Mutating a minibinder against a Bacteroidota cofactor biosynthesis protein

Target sequence: MIKIAIPCSCNNTIEEYFEKGQQYLLITIINNIIVNKELIKITGGCAFKTNVLEILNNHKIKLLLVNSISEKINCLLNYYGIAIIKNCKGDINNLIDLYLSGDLELLNKKELEQQIN

Starting binder sequence: SAEIKARAKNFNKKELRRIRSLAIDAALELLDVPDEDVEEAAEEMKEAHAKKMSKEMLRLAFMIAFEIFPALKKQMQ

Co-folded model of the target and the binder:
Amino acid sequence: MIKIAIPCSCNNTIEEYFEKGQQYLLITIINNIIVNKELIKITGGCAFKTNVLEILNNHKIKLLLVNSISEKINCLLNYYGIAIIKNCKGDINNLIDLYLSGDLELLNKKELEQQIN
Amino acid sequence: SAEIKARAKNFNKKELRRIRSLAIDAALELLDVPDEDVEEAAEEMKEAHAKKMSKEMLRLAFMIAFEIFPALKKQMQ
């Protein structure tokens, strides 16, 4: 079982900058099958807050798909056990399909292996 | 660490959330500070929050920040 988060922008597209994300699609996958989808909205003042990290931890998210993310925040999330696939762009449904087919992981194989080990 | 866990028992969930929030913000800011200036920068940050947080809360927040920030720095190279 794996739980994935994807920061959502309008029109079902991934948020361009992770730190600006105000809502997240949480996906639960068992045996390569989606068994749950949940949309979570974040309230607060700043673009990134510890409440985002708390929400991701509470939902047991271990993988985050993002377009752009600062190196500092990437390292912070890695420190808390959250692996990140970067350079994810466009339609969220297409990104999910790429992940399930294994094509998204192949594009980021080096980073993902470091985080999974 | 054991000391961080022991001190954390003195605070409720709301206080711990504030402490962790400051600890993370401080750790991220300290990444941009030269190593020789880190202690001075940390003291300035504590003074900036002295009206909002008790000395005990600030102490724990910066103990946590000093655990996080070096690990992040090593990861960033």

The target is a dinitrogenase iron-molybdenum cofactor biosynthesis domain-containing protein from unclassified Bacteroidota, possibly just one domain of it. The 77-residue binder meets a largely helical site. On binder helix 2, Arg17 and Asp32 form salt bridges with target Glu54 and Lys72, respectively, and Ser21 hydrogen-bonds to target Thr50. Binder Ile24 rests against target Thr50 and Leu76, and binder Leu28 and Leu31 against target Lys72. On binder helix 4, Ile68, Ala71, Leu72 and Met76 together cover target Glu71, Lys72, Cys75, Leu76 and Tyr79.

All structures here are modelled, and the binding effects are predicted from them rather than measured. Each mutant is made from and compared with the current lead, initially the starting binder.

1. Do L72V and Q75M make the binder stickier to the target? Result: No, it is predicted to be far less sticky. Binder Leu72 lies against target Cys75, Leu76 and Tyr79, while binder Gln75 only grazes the site. Valine is shorter than leucine and less suited to a helix, so it may fill this patch poorly, but the mutant has no reliable pose to inspect.

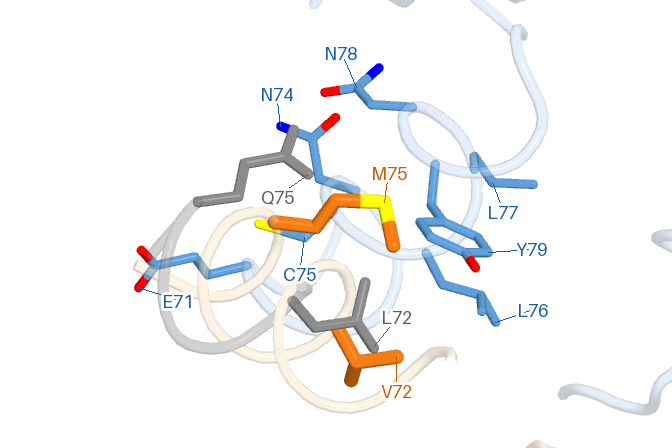
L72V and Q75M overlaid on the lead's pose near target Cys75, Leu76 and Tyr79, with old side chains gray, new ones orange and target residues blue. Only one of the repeated predictions is pictured each time, with dashes for its possible hydrogen bonds; the discussion ignores those that don't recur across predictions.

2. Claim: the mutant with A50K and Q75M binds about as well as the current lead. True or false? Result: True, predicted binding is about equal, and the lead stays. Binder position 50, on helix 3, has no lasting target contact in either form. Binder Met75 settles against target Cys75, Asn78 and Tyr79, which glutamine only brushes, yet the closer fit brings no evident gain.

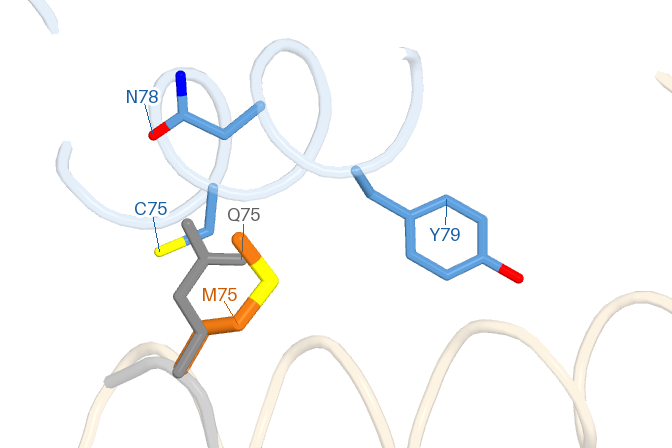
Q75M beside target Cys75, Asn78 and Tyr79.

3. Do K13S, S21K, E56A and Q75M impair binding? Result: Yes, predicted binding is severely impaired. Binder Lys13 and Glu56 lie outside the interface, whereas Ser21 hydrogen-bonds to target Thr50. A long, charged lysine may be a poor substitute for that small hydroxyl group, although the mutant's placement is uncertain and the other mutations could contribute.

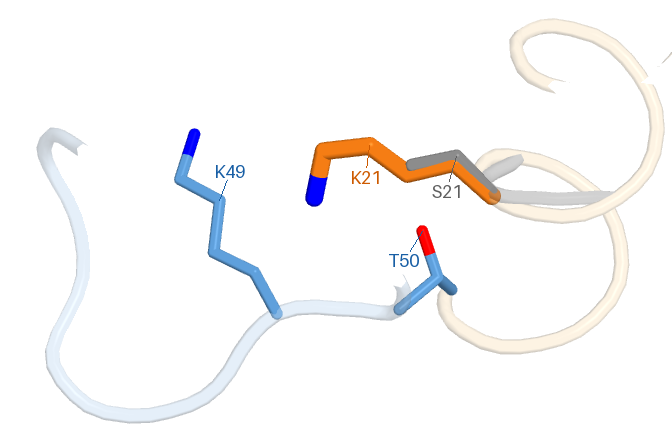
S21K overlaid on the lead's pose near target Lys49 and Thr50.

4. Do E67R and A71P make the binder stickier? Result: No, it is computed to be much less sticky. Target Tyr79 sits against binder Ala71 and lightly touches binder Glu67. No dependable pose emerges for the mutant. Proline lacks the backbone hydrogen-bond donor a helix needs, and placed directly after binder Pro70 it may distort helix 4.

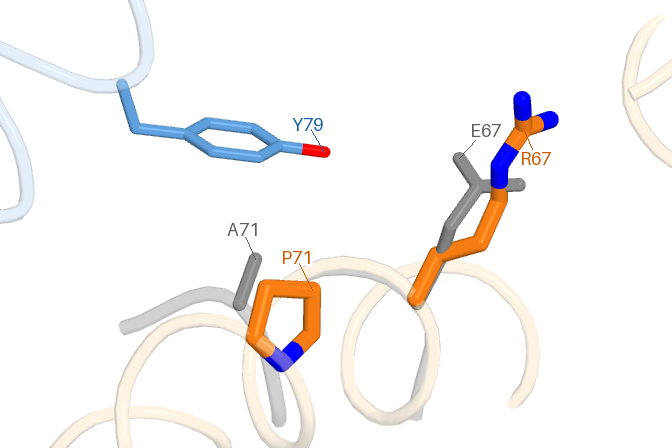
E67R and A71P overlaid on the lead's pose near target Tyr79.

5. Claim: R20E, F62A, L72V and Q75M leave binding about the same. True or false? Result: False, modelled binding is far worse. In the lead, binder Arg20 grazes target Thr50 and binder Phe62 has no steady partner on the target. As in mutant 1, shortening binder Leu72 accompanies an unresolved pose. Removing the phenylalanine ring might also loosen the binder's own fold.

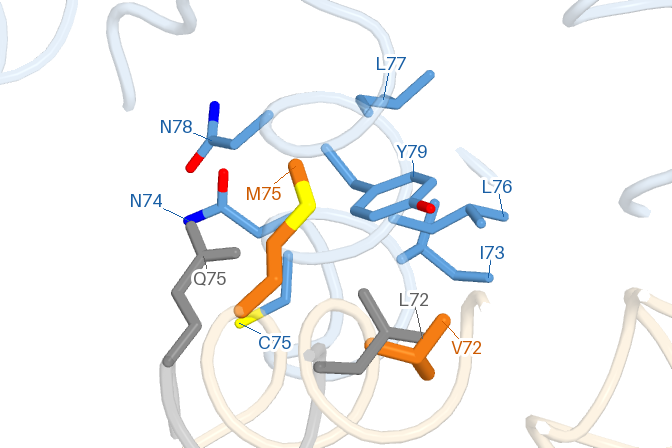
L72V and Q75M overlaid on the lead's pose near target Cys75, Leu76 and Tyr79.

6. Do R17H, R20M, I24V and D32E impair binding? Result: Yes, predicted binding is impaired. Binder His17 touches and hydrogen-bonds to target Glu54 but loses arginine's salt bridge. Binder Val24 still meets target Thr50 and Leu76, binder Glu32 still pairs with target Lys72, and the faint contact of binder position 20 moves from target Thr50 to Tyr80. The lost charge pair and the smaller side chain at 24 are plausible costs.

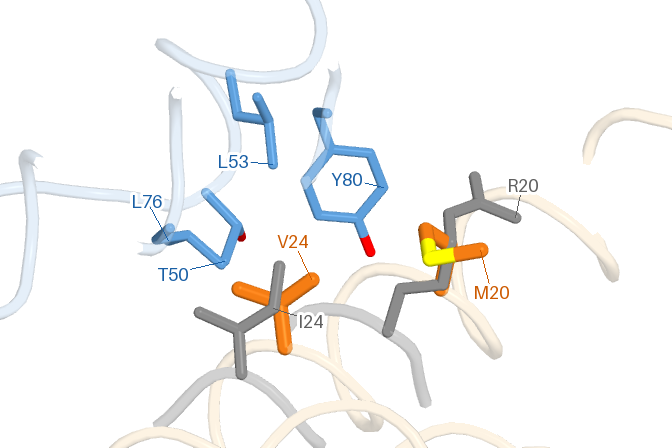
I24V and R20M beside target Thr50, Leu53, Leu76 and Tyr80.

7. Do S21K, A48E, F69Y and Q75M make the binder stickier? Result: No, it is expected to be less sticky. The pose shifts, and binder Lys21 only skims target Thr50, losing serine's hydrogen bond. That loss is a likely contributor, since binder positions 48 and 69 stay off the interface and Met75 packs as it does in mutant 2.

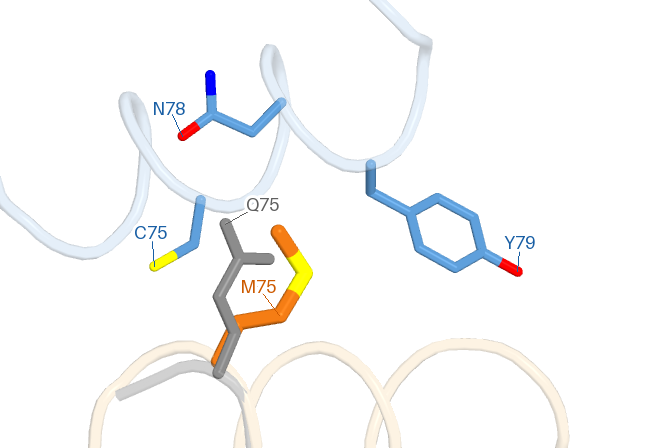
Q75M beside target Cys75, Asn78 and Tyr79.

8. Claim: the mutant with R17K, S21Q, L31W and D32Y binds about as well as the current lead. True or false? Result: False, it is predicted to bind far worse. These mutations alter the binder's polar links to target Glu54, Thr50 and Lys72 all at once. Tyrosine cannot supply aspartate's negative charge, and tryptophan may crowd target Lys72, but the pose is too uncertain to check.

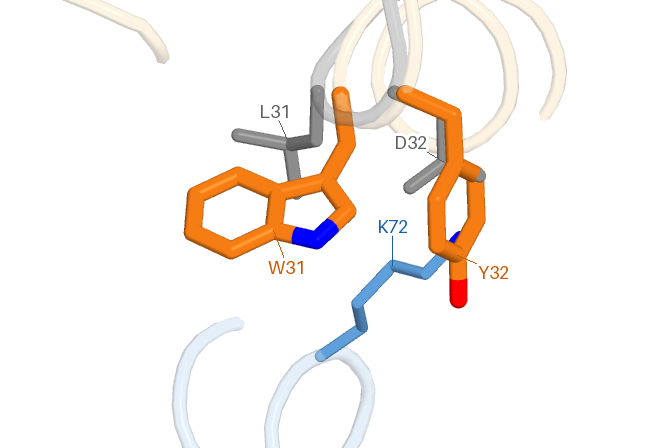
L31W and D32Y overlaid on the lead's pose near target Lys72.

9. Do R20E and E36K impair binding? Result: No, they improve predicted binding, and both are carried into the new lead. Where binder Arg20 only grazes target Thr50, binder Glu20 hydrogen-bonds to target Tyr80, whose hydroxyl is a natural partner for a carboxylate. Binder position 36 stays off the interface, so R20E is the likelier cause, though it is not tested alone and does not rescue mutant 5.

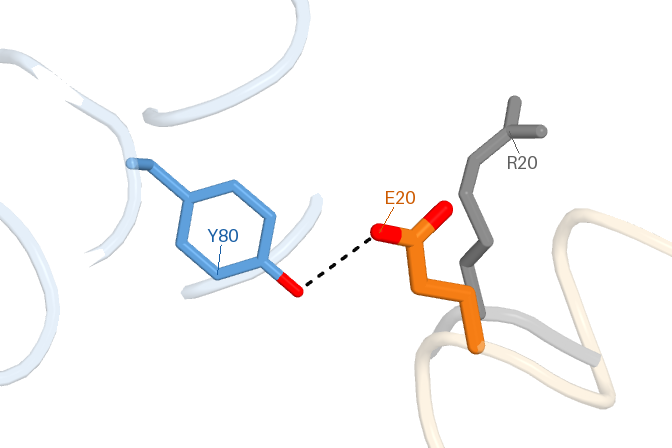
R20E beside target Tyr80.

10. Do A65M and Q75M make the binder stickier? Result: No, it is modelled as far less sticky. In the current lead, binder Gln75 rests on target Cys75 and binder Ala65 has no lasting target contact. The mutant cannot be placed reliably. Since mutant 2 tolerates Q75M, suspicion falls on A65M, whose bulk may disturb packing within the binder.

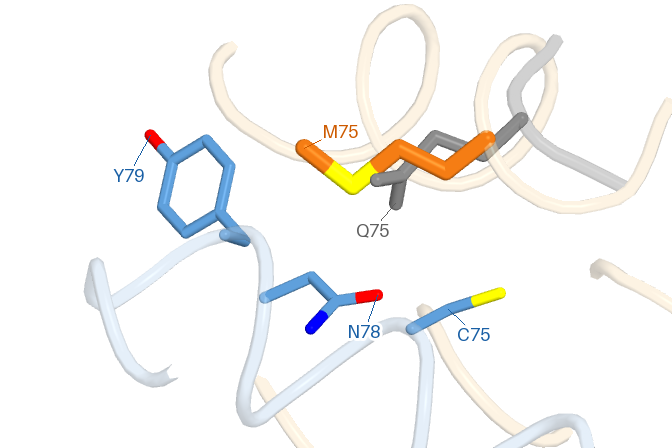
Q75M with target Cys75, Asn78 and Tyr79.

11. Claim: A65M and E67R leave binding about the same. True or false? Result: False, computed binding is far worse. Binder Arg67 brushes target Tyr79 just as glutamate does, and binder Met65 stays off the interface. Elsewhere, binder Ile24 loses a contact with target Lys49. These small changes hardly explain the drop, but a second large loss with A65M suggests that this position needs a small residue.

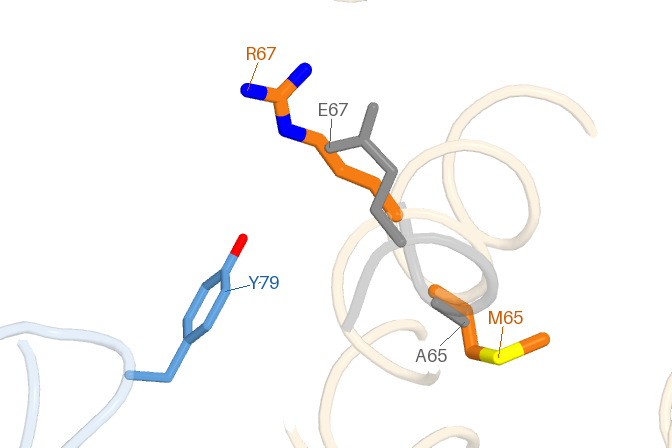
E67R and A65M with target Tyr79.

12. Do R17D, L28I, L72M and M76F impair binding? Result: Yes, the predicted impairment is large. Binder Asp17 would put a negative charge opposite target Glu54, replacing attraction with likely repulsion. The other mutations reshape side chains that together cover target Lys49 and the helix face from Glu71 to Tyr79. No trustworthy pose results, and the effects cannot be separated.

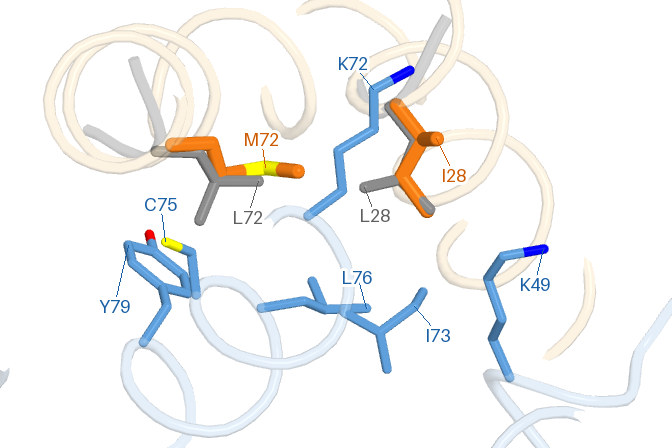
L72M and L28I overlaid on the lead's pose near target Lys49, Lys72, Cys75, Leu76 and Tyr79.

13. Do D25E, E67R, P70R and Q75M make the binder stickier? Result: Yes, it is predicted to be stickier, and all four enter the new lead. Local contacts change little: binder position 25 moves its light touch from target Cys46 and Lys49 to Thr50, binder Arg67 still brushes target Tyr79, binder Met75 keeps target Cys75, and binder position 70 stays off the interface. Elsewhere, binder Glu20 gains packing against target Tyr80, and binder Leu28 against target Ile73. Binder Ile24 and Leu28 release target Lys49, and binder Leu72 releases target Tyr79. Removing proline may let helix 4 settle differently, but no single mutation can be credited.

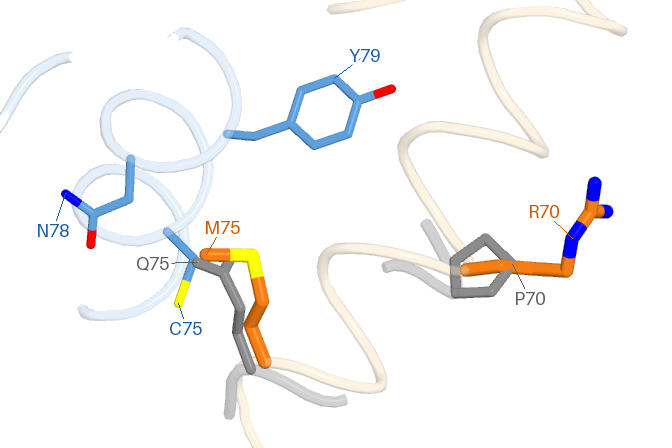
Q75M and P70R with target Cys75, Asn78 and Tyr79.

14. Claim: the mutant with E20V and I24A binds about as well as the current lead. True or false? Result: False, it is expected to bind far worse. Binder Val20 loses the hydrogen bond to target Tyr80 and scarcely reaches it. Binder Ala24 keeps target Thr50 but gives up target Leu76 and Tyr80. This hydrophobic patch is probably left poorly covered, and added contacts from binder Arg17 and Ser21 do not compensate.

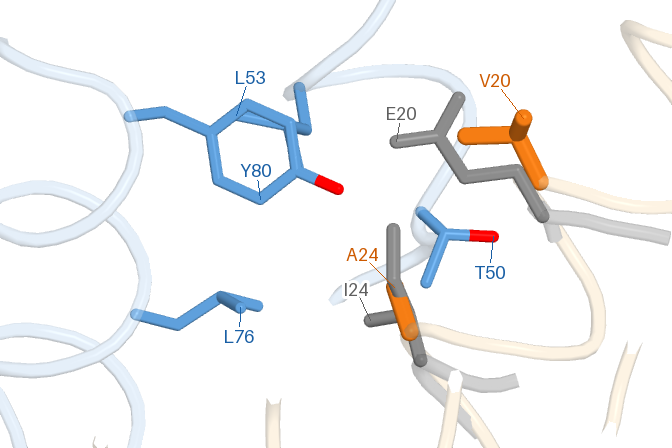
I24A and E20V beside target Thr50, Leu53, Leu76 and Tyr80.

15. Do I24T and L31R impair binding? Result: Yes, modelled binding is greatly impaired. Threonine puts a smaller, polar group where binder Ile24 meets target Thr50, Leu76 and Tyr80. Arginine brings a like charge to where binder Leu31 lies against target Lys72. Either could explain why no clear pose emerges.

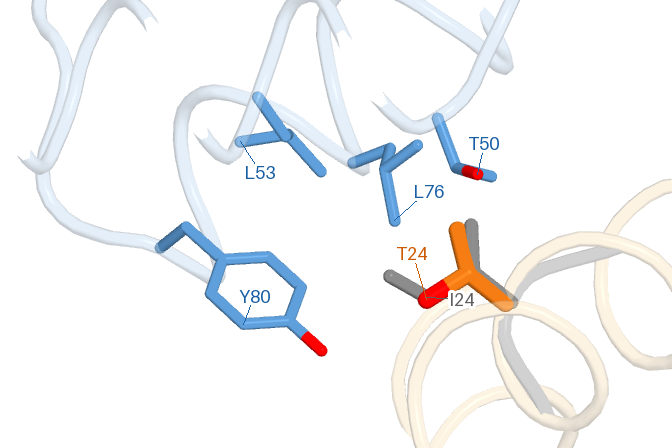
I24T overlaid on the lead's pose near target Thr50, Leu53, Leu76 and Tyr80.

16. Do S21K, E25H, L28V and I68V make the binder stickier? Result: No, it is predicted to be far less sticky. Binder Val28 still touches target Lys72 but loses the backbone hydrogen bond to it, along with the packing against target Ile73 and Leu76. Binder Lys21 hydrogen-bonds to target Asn51 instead of Thr50, and binder Glu20 parts from target Tyr80. Binder positions 25 and 68 keep their contacts, which points tentatively to S21K and L28V.

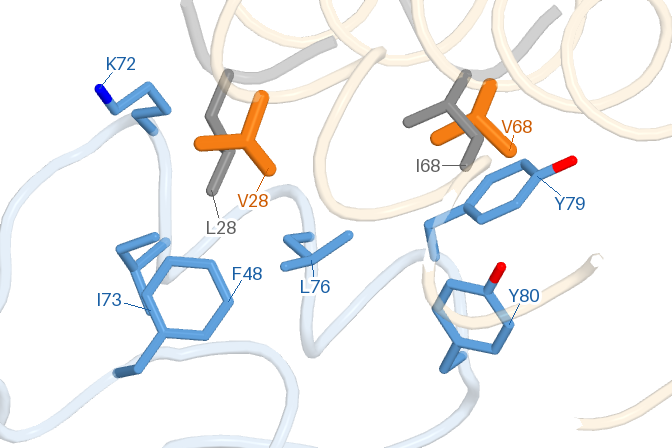
L28V and I68V beside target Lys72, Ile73, Leu76 and Tyr79.

17. Claim: I24L, L31M, D32T and A71E leave binding about the same. True or false? Result: False, computed binding is far worse. Threonine cannot reproduce the salt bridge from binder Asp32 to target Lys72, and glutamate puts a charge where binder Ala71 meets target Tyr79. The new shapes at binder positions 24 and 31 may also fit less well, though the pose is too doubtful to tell.

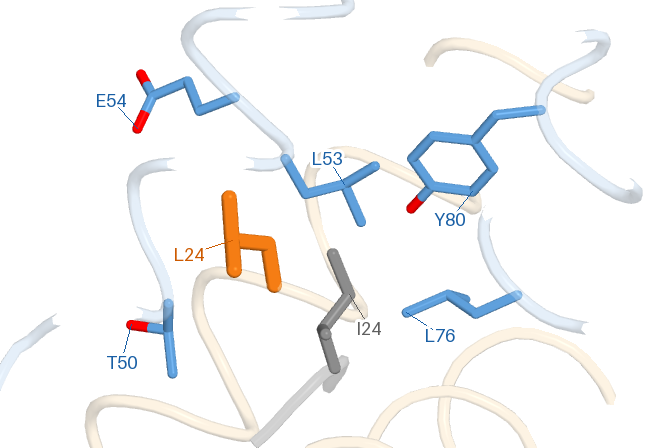
I24L with target Thr50, Leu53, Glu54, Leu76 and Tyr80.

The best design overall is mutant 13, which carries R20E, D25E, E36K, E67R, P70R and Q75M. Its interface is modelled with confidence, and it is predicted to bind far better than the starting binder.

Final binder sequence: SAEIKARAKNFNKKELRRIESLAIEAALELLDVPDKDVEEAAEEMKEAHAKKMSKEMLRLAFMIAFRIFRALKKMMQ

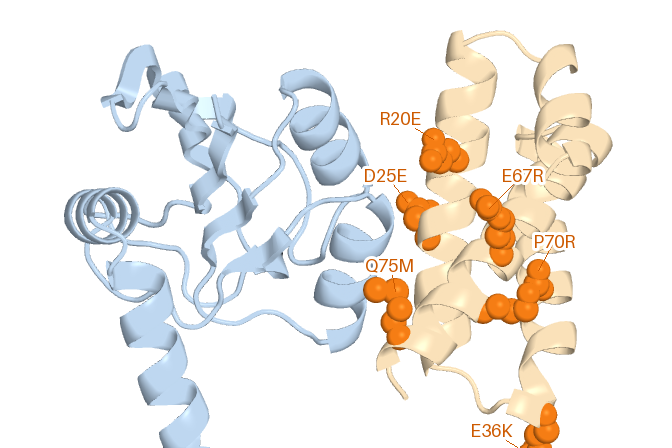
The final complex, with the target pale blue, the binder pale orange and side chains that differ from the start as orange spheres.

Against this target, the predictions favor a hydrophobic centre flanked by matched polar groups, although every mutant combines changes, so preferences at single positions are inferences. On binder helix 2, they favor isoleucine at 24 for target Thr50, Leu76 and Tyr80, leucine at 28 for target Lys72, Ile73 and Leu76, and leucine at 31 along target Lys72. Around these belong arginine at 17 for target Glu54, glutamate at 20 for target Tyr80, serine at 21 for target Thr50, and an acidic residue at 32 for target Lys72. On helix 4, nonpolar binder Ile68 and Ala71 cover target Tyr79, while binder Leu72 and Met76 cover the patch around target Cys75. Binder position 75 accepts glutamine or methionine.

The predictions disfavor designs that shrink binder residue 24, 28 or 72, remove the charge at 17 or 32, put a long side chain at 21, or place proline or glutamate at 71. They also disfavor methionine in place of binder Ala65, even though that position makes no lasting contact with the target.